Target: the phage tail protein from Budviciaceae, whose sequence here may be a single domain.

Target sequence: MPLQPHKSNEIRFSMKSLKEQLLTPTKSAVKKNILGADVFIRRLTAQELLDYDEQAERIRESGTAQQQSVHSVEFILNALVDADGNALPVGDLPSAMELLAVHDNPALVDALVEVQKHSVIKIEEAEKNS

Starting binder: SRRRRRLRLLLRVFQRAFRRVYGFLLRLARESGGDDDSDDVSEEDAMEYFFERLESDDYPEVYELYRSQ

Co-folded model of the target and the binder:
């Protein structure tokens, strides 16, 4: 007997479930010049921002200035991706300490501002387009 | 109003972004001002500097909301 094996079921499978669609956002990357290099940056997830801010508060309360600086520079590094929005290989990025050793404070602030403009602040783009 | 709620959202977003870079902003403001200006740098001055670097069209209104709190 023919299995109409569910032509409509096959269509539903190829379109992915709603849960899967909601959990698979479009990856994107924006090209920026950060610390003198052309890189691609992404937006951090809400959970990543929460985790970052919780650790930042802990370090502010009881950490050293070096720990605060390292944690801030890691914010930049955590936003870096390849052109397709995928994670970069572990060995392709410098450590935060290496960046702190070669860049001055104005350069690091500029990089942090650029990453935050794109990776965490989107409301201005919506207002410009309306 | 819808505009005022939007400005409050922007302020909260900008304040959290500012806190992520607060120490660097204070150091940068002191270095940019030189020795004669370094003693006068305040959190408010650093926040103003940060808003200017964001290049937001809403900067004047969000900044005024920040000051009013």
């Amino acid at each position: 007997m023919p299995l109409q094996p569910h032509k409509s079921n096959e269509i539903r499978f190829s379109m992915k479930s709603l849960k899967e669609q909601l959990l698979t956002p479009t990856k994107s990357a924006v090209k920026k010049n950060i610390l003198g290099a052309d890189v691609f940056i992404r937006r951090l997830t809400a959970q990543e921002l929460l985790d970052y801010d919780e650790q930042a508060e802990r370090i502010r309360e009881s950490g050293t200035a070096q720990q605060q600086s390292v944690h801030s520079v890691e914010f930049i590094l955590n936003a870096l991706v390849d052109a397709d929005g995928n994670a970069l290989p572990v060995g392709d990025l410098p450590s935060a300490m290496e960046l702190l050793a070669v860049h001055d404070n104005p350069a690091l602030v500029d990089a942090l501002v650029e990453v935050q403009k794109h990776s965490v602040i989107k409301i201005e783009e919506a207002e410009k387009n309306s | 109003s819808r505009r005022r709620r939007r400005l409050r959202l922007l302020l909260r977003v900008f304040q959290r972004a500012f806190r992520r870079v607060y120490g660097f902003l204070l150091r940068l403001a002191r270095e940019s001002g030189g020795d004669d200006d370094s003693d006068d740098v305040s959190e408010e001055d650093a926040m103003e500097y940060f808003f200017e670097r964001l290049e937001s069209d809403d900067y004047p209104e969000v900044y005024e909301l920040y000051r009013s709190q």

Nothing here was tested at the bench: the structures are computed, and every effect on binding is a model's prediction.

## R19D and R20D

Problem: Do R19D and R20D, made together in the binder's first helix, weaken the interaction between the binder and the target?

Solution: Yes, the model predicts weaker binding than for the incumbent, here the starting design. Both substitutions swap a positive side chain for a negative one. The model settles on no reliable docking for either design, so no contact can explain the loss. One possible reading is that the helix needs positive charge at one or both positions, but the pair can't say which. The incumbent stays.

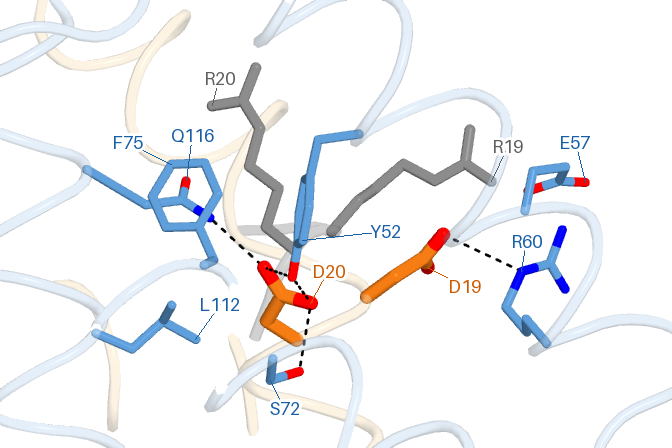
Close-up of R19D and R20D near target residues Y52, R60, F75 and Q116, with the old side chains in gray, the new ones in orange and the target's residues in blue. The close-ups each come from a single predicted structure, whose polar contacts are dashed; a bond that most other predictions lack is treated as absent in the text.

## R6A, R20K and F50L

Problem: Rank the variant carrying R6A, R20K and F50L against the incumbent: which is predicted to bind the target more strongly?

Solution: The incumbent is predicted to bind more strongly. R6A, in helix 1, removes a positive charge; R20K, in the same helix, keeps one; F50L, in helix 2, trades an aromatic ring for a smaller aliphatic chain. Again neither design docks reliably in the model, so the contacts are silent, and the three changes can't be separated. The starting design carries on unchanged.

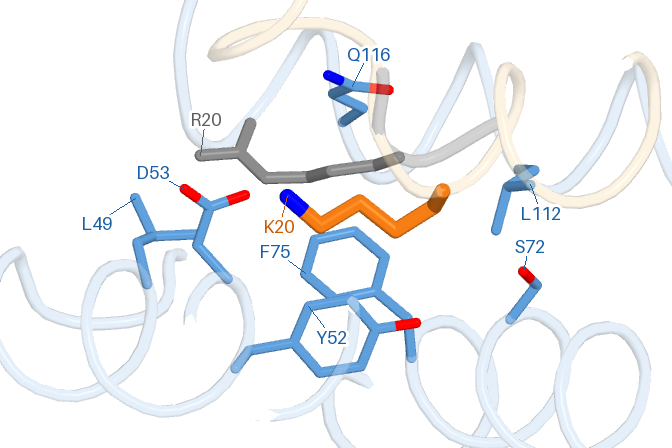
Close-up of R20K, with target residues Y52, D53, F75 and Q116 among those drawn.

## F14L and A17F

Problem: What is the predicted net effect on binding when the incumbent is altered to give the F14L and A17F variant?

Solution: A net loss in binding. Both positions lie in helix 1, three residues apart. F14L removes an aromatic ring, while A17F adds one where there was only a methyl group. The total bulk changes little, but its placement shifts, and that may be what hurts. With no dependable pose on either side, this remains a guess. The incumbent is kept.

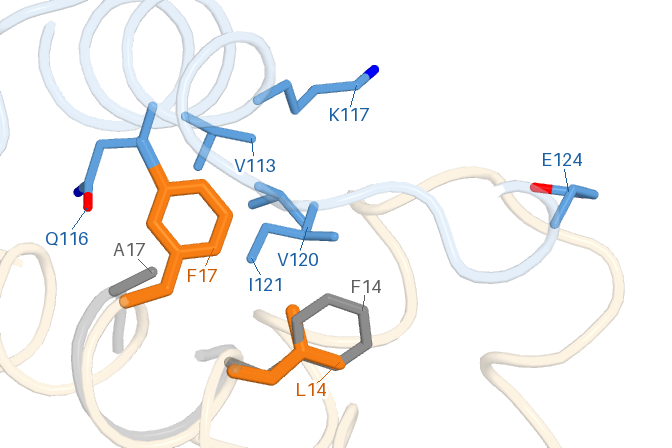
Close-up of F14L and A17F, with target residues V113, Q116, K117, V120, I121 and E124 drawn.

## L9R and Y59A

Problem: Do L9R, in helix 1, and Y59A, in helix 3, weaken the interaction between the binder and the target?

Solution: No, the interaction is predicted to tighten. In the variant's modelled complex, R9 forms a salt bridge with target E127, something the uncharged leucine could not do. That attraction between opposite charges probably helps. A59 has no lasting contact with the target, so any contribution from Y59A is unclear. The variant becomes the incumbent, carrying both R9 and A59 forward.

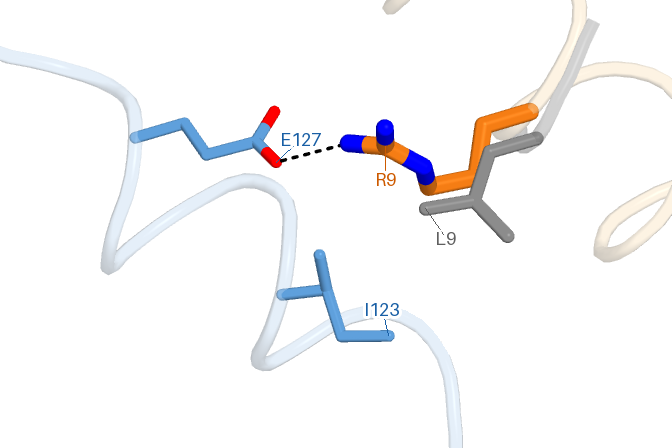
Close-up of L9R, with target residues I123 and E127 drawn.

## V13I, F24L and L28F

Problem: Rank the variant with V13I, F24L and L28F, all in helix 1, against the incumbent: which is predicted to bind more strongly?

Solution: Neither; they look equivalent to the model. I13 rests on target V120 just as V13 does. L24 gives up the phenylalanine's contacts with V73, L100 and L112 but keeps S69, S72, L108 and V109, and its backbone now hydrogen-bonds to N105. F28 stays against N105 and also reaches P106. Small gains and losses probably offset one another. The incumbent is unchanged.

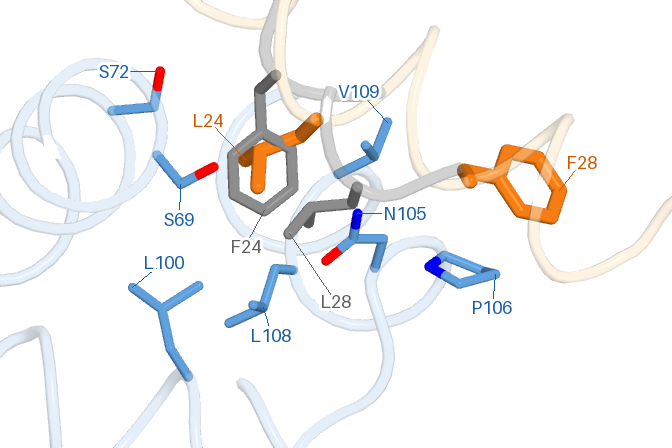
Close-up of F24L and L28F, with target residues S69, S72, N105, P106, L108 and V109 among those drawn.

## R27Y and L54R

Problem: What is the predicted net effect on binding when the incumbent is altered to give the R27Y and L54R variant?

Solution: A large net loss. In the incumbent, R27 of helix 1 hydrogen-bonds to target Q68 and lies along it, while L54 of helix 2 rests on K117 and hydrogen-bonds to it through its backbone. The variant has no trustworthy docking, so its replacement contacts are unknown. L54R would place a second positive charge near K117, and that repulsion may contribute. The incumbent stays.

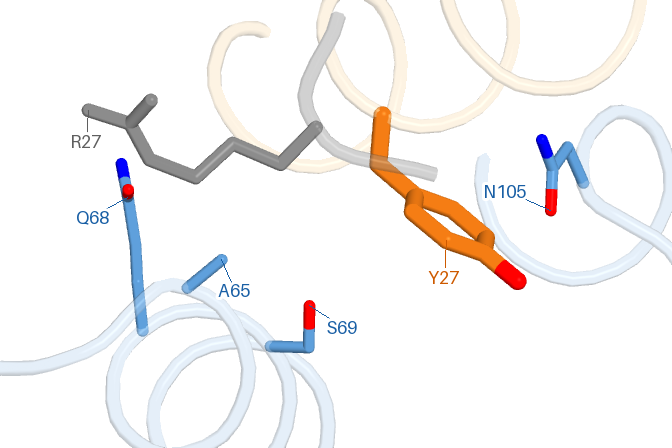
Close-up of R27Y, laid onto the earlier design's pose, with target residues A65, Q68, S69 and N105 drawn.

## A17G and D57Y

Problem: Do A17G, in helix 1, and D57Y, in a loop, weaken the interaction between the binder and the target?

Solution: Yes, the variant is predicted to bind less well. In the incumbent, A17 touches target Q116 and hydrogen-bonds to it through its backbone, and D57 forms a salt bridge with K128. The variant loses its reliable pose, so neither contact can be followed. Tyrosine carries no negative charge to pair with K128, which plausibly accounts for part of the loss; the share due to A17G is unknown. The incumbent holds.

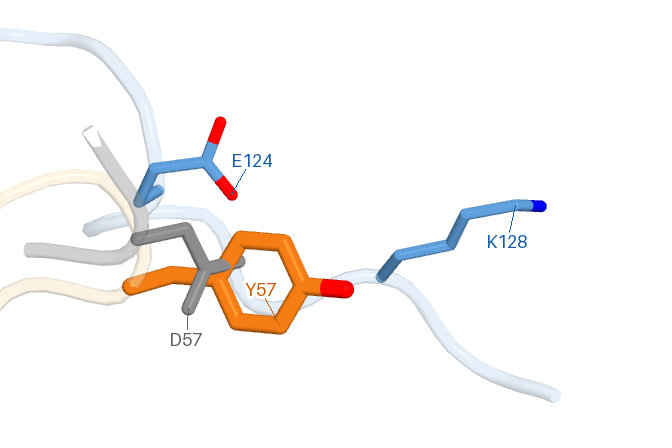
Close-up of D57Y, with target residues E124 and K128 drawn.

## R16K, L25Q and L54E

Problem: Rank the variant with R16K, L25Q and L54E against the incumbent: which is predicted to bind the target more strongly?

Solution: The incumbent, by a wide margin. Its R16 makes only faint contact with target D53, L25 nestles against V109, and L54 sits on K117 with a backbone hydrogen bond. The variant's docking can't be read. L25Q sets a polar side chain where a greasy one met V109, a likely cost. Charge alone doesn't condemn L54E, since glutamate could attract K117. Nothing carries forward.

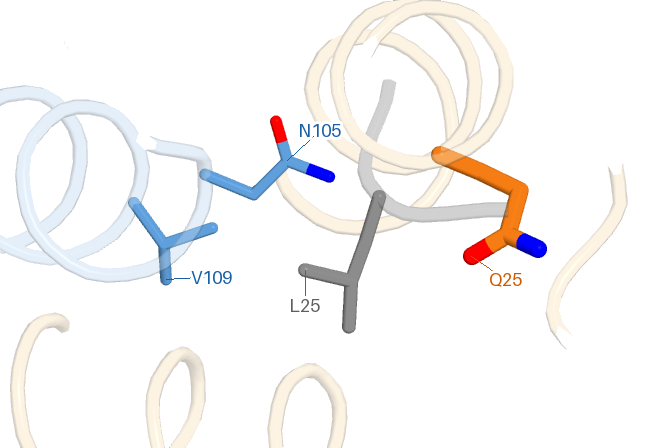
Close-up of L25Q, laid onto the earlier design's pose, with target residues N105 and V109 drawn.

## F14P and L28V

Problem: What is the predicted net effect on binding when the incumbent is altered to give the F14P and L28V variant?

Solution: A large net loss in binding. F14 lies against target I121 and L28 against N105, both from helix 1. Neither contact can be traced in the variant, which has no dependable pose. Proline fits poorly inside a helix, so F14P may disturb the binder's own shape as well as removing the ring. L28V is a milder trim, though its effect isn't isolated. The incumbent remains.

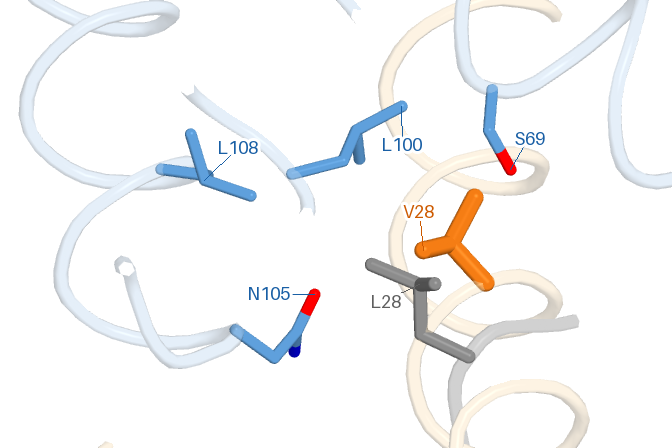
Close-up of L28V, with target residues S69, L100, N105 and L108 drawn.

## R27S and D40S

Problem: Do R27S, in helix 1, and D40S, in a loop, weaken the interaction between the binder and the target?

Solution: No, it is predicted to tighten greatly. R27 hydrogen-bonds to target Q68; S27 still touches Q68 but hydrogen-bonds to S69 instead. Nearby, E31 gains contact with Q66 and a hydrogen bond to S69, and V21 now meets Q116. The backbone hydrogen bonds from A17 to Q116 and from L54 to K117 disappear. A small polar side chain may simply suit this polar patch better. Residue 40 has no steady contact before or after, so its role is unexplained. This is the new incumbent, with S27 and S40 retained.

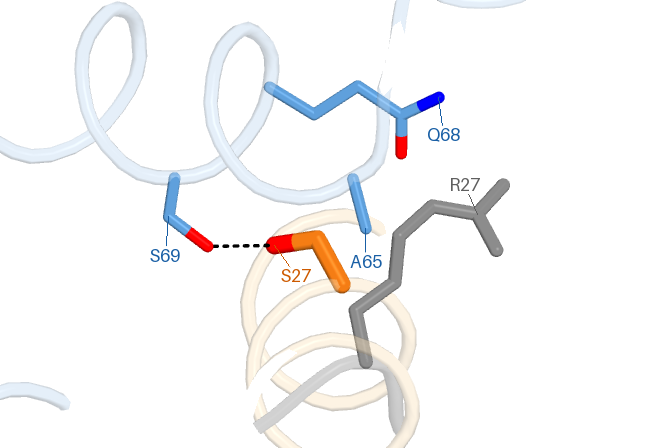
Close-up of R27S, with target residues A65, Q68 and S69 drawn.

## V13L, G23D and F24L

Problem: Rank the variant with V13L, G23D and F24L, all in helix 1, against the incumbent: which is predicted to bind more strongly?

Solution: The variant appears stronger. G23 only grazes target Q68, whereas D23 lies against R60 and Q68 and forms a salt bridge with R60. That new pairing of opposite charges is a likely help. L13 meets I123 where V13 met V120, and L24 keeps all of F24's contacts except V73. Against this, binder R53 loses its salt bridges with D110 and E114. The three changes arrive together, so none earns sole credit. All three pass into the new incumbent.

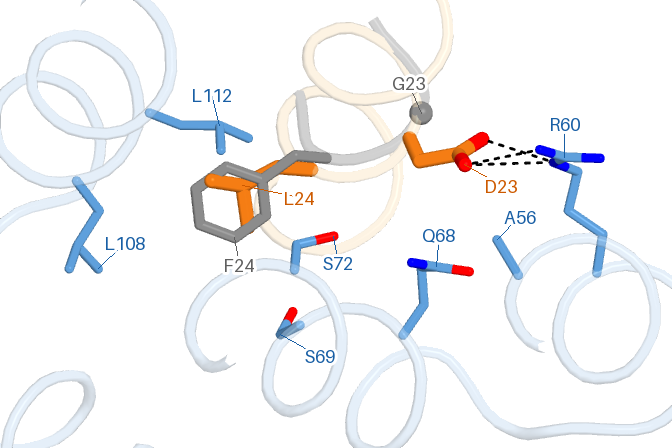
Close-up of G23D and F24L, with target residues A56, R60, Q68, S69, S72, L108 and L112 drawn.

## F50L and L54S

Problem: What is the predicted net effect on binding when the incumbent is altered to give the F50L and L54S variant?

Solution: A large net loss. Both residues sit in helix 2. F50 rests firmly on target V113, but L50 only brushes it; L54 covers K117, while S54 has just light contact with K117 and E124. Smaller side chains probably leave this part of the interface underfilled. Y49 picks up V109 and V113, and R53 regains a salt bridge with D110, yet these gains don't rescue the prediction. The incumbent stays.

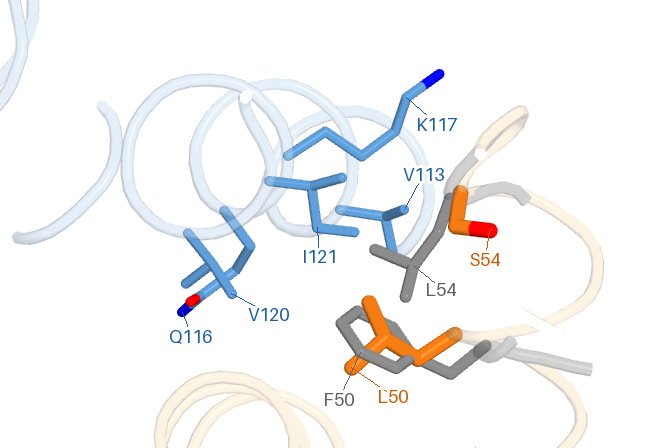
Close-up of F50L and L54S, with target residues V113, Q116, K117, V120 and I121 drawn.

## F14H and Y22R

Problem: Do F14H and Y22R, both in helix 1, weaken the interaction between the binder and the target?

Solution: Yes, the predicted weakening is large. The contacts explain little of it: H14 still lies against target V120, as F14 does, and residue 22 has no steady contact either way. Elsewhere, R30 loses A65 and D58 loses E124. Histidine is more polar than phenylalanine and so perhaps a poorer partner for V120, but Y22R could equally be involved. The incumbent is retained.

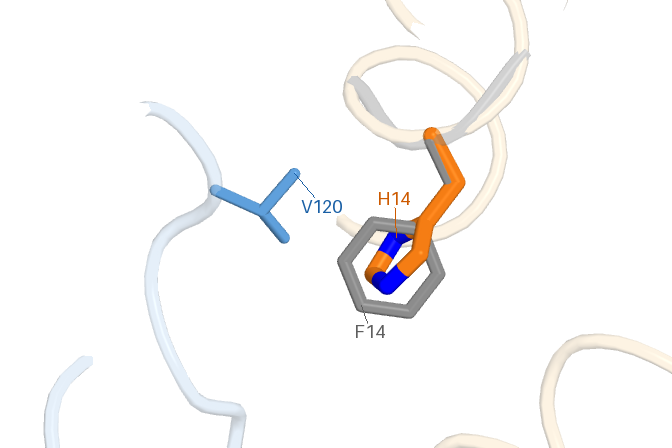
Close-up of F14H, with target residue V120 drawn.

## V41I and F50L

Problem: Rank the variant with V41I, in a loop, and F50L, in helix 2, against the incumbent: which is predicted to bind the target more strongly?

Solution: The incumbent, by a large margin. F50's contact with target V113 vanishes in the variant, and D58 no longer rests on E124. Residue 41 has no lasting contact in either design. Leucine's smaller size may be why V113 is left uncovered, although an indirect effect of V41I can't be excluded. Neither change is kept.

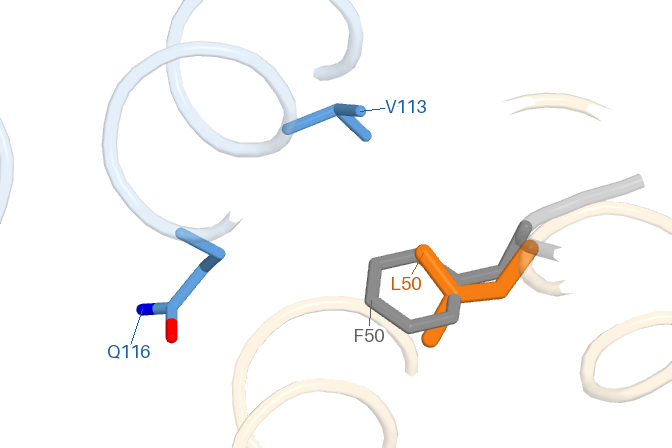
Close-up of F50L, with target residues V113 and Q116 drawn.

## D23W and L54M

Problem: What is the predicted net effect on binding when the incumbent is altered to give the D23W and L54M variant?

Solution: A net loss in binding. W23 touches more of the target, spreading over A56, E57, R60 and Q68, but it cannot keep D23's salt bridge with R60. M54 holds K117 and adds V120. R53 gains salt bridges with D110 and E114, while R19 loses R60, L24 loses L108, and S27 loses its hydrogen bond to the backbone of S69. Broader contact apparently doesn't repay the lost charge pair. The incumbent stands.

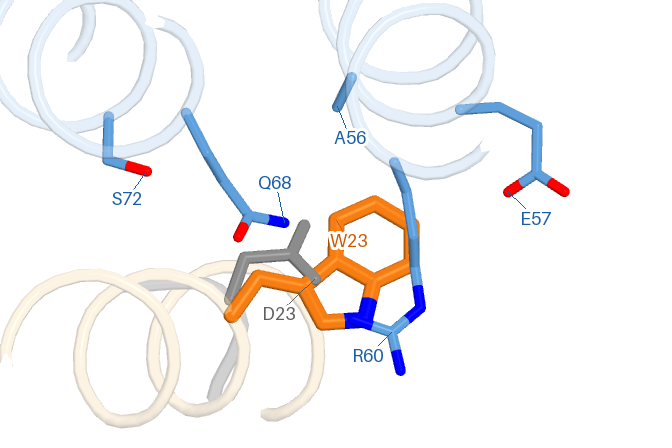
Close-up of D23W, with target residues A56, E57, R60, Q68 and S72 drawn.

## E31L, F50L and D57E

Problem: Do E31L, in helix 1, F50L, in helix 2, and D57E, in a loop, weaken the interaction between the binder and the target?

Solution: Yes, the variant is predicted to bind less well. L31 still lies on target A65 and Q66 but loses E31's hydrogen bonds to S69 and to the backbone of Q66, as expected of a nonpolar side chain. L50 keeps V113 this time, and E57 keeps the salt bridge with K128. Y49 gains V109 and R53 gains D110, but R6 loses its salt bridge with E127. The incumbent is unchanged.

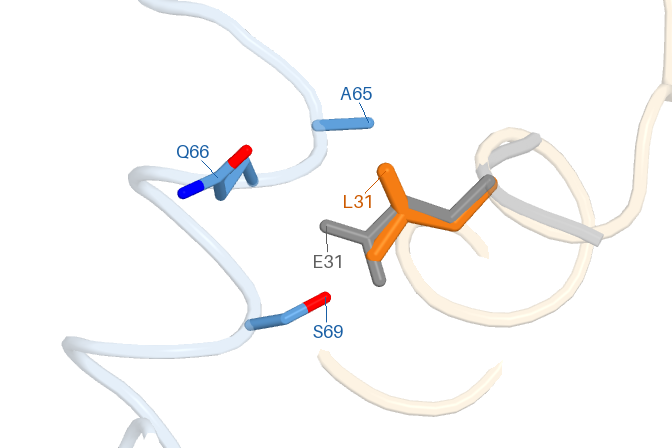
Close-up of E31L, with target residues A65, Q66 and S69 drawn.

## D23H and Y49K

Problem: Rank the variant with D23H, in helix 1, and Y49K, in helix 2, against the incumbent: which is predicted to bind more strongly?

Solution: The incumbent, by a large margin. Its D23 forms the salt bridge with target R60, and its Y49 hydrogen-bonds to D110. The variant yields no reliable pose in which to look for substitutes. Histidine cannot supply the negative charge that pairs with R60, a plausible source of loss. Lysine could in principle attract D110, so the part played by Y49K is less clear. Neither substitution is adopted.

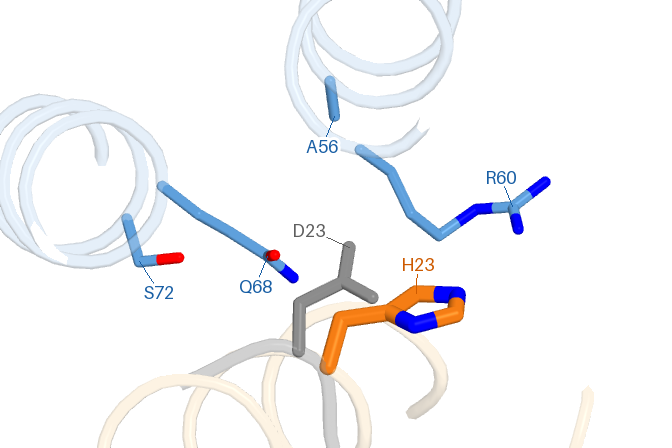
Close-up of D23H, with target residues A56, R60, Q68 and S72 drawn.

## The design left standing

The best design overall is the variant that introduced V13L, G23D and F24L, on top of L9R, Y59A, R27S and D40S. It is predicted to bind far better than the starting design.

Final binder: SRRRRRLRRLLRLFQRAFRRVYDLLLSLARESGGDDDSDSVSEEDAMEYFFERLESDDAPEVYELYRSQ

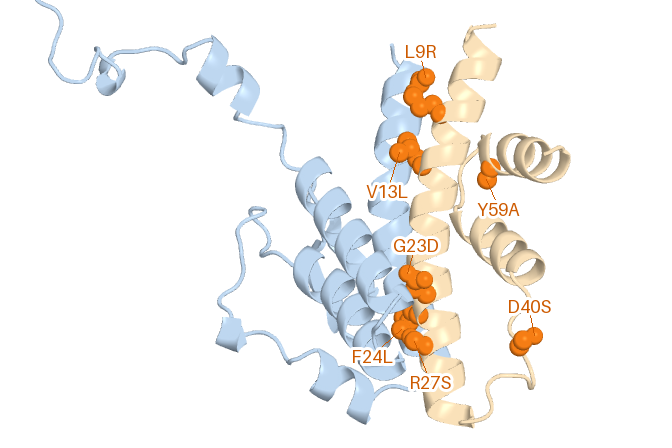
The whole final complex, with the target in pale blue, the binder in pale orange and the side chains that differ from the start shown as orange spheres.

## What does this target want from a binder?

The predictions favor a first helix that carries most of the interface, with a second helix and the loop after it in support.

Along helix 1, charge should match its partner: arginine at 9 for target E127, and aspartate at 23 for R60. Tryptophan and histidine at 23 both appear in losing variants. At 27, small, polar serine suits the patch around Q68 and S69; tyrosine there came with a large loss. Glutamate at 31 serves the same patch through hydrogen bonds.

Greasy side chains belong at 13, 14, 24, 25 and 28. Position 24 accepts phenylalanine or leucine, but every replacement of F14 tried, whether leucine, proline or histidine, sits in a losing variant.

In helix 2, keep phenylalanine at 50 for V113 and leucine at 54 for K117. F50L loses in every combination tried, and so do arginine, glutamate, serine and methionine at 54. In the loop, a negative side chain at 57 can pair with K128.

What to avoid, then, is positive charge near K117, proline within helix 1, and trading a charge pair for sheer bulk. Most of these substitutions were made in company, so each lesson is a leaning, not a proof.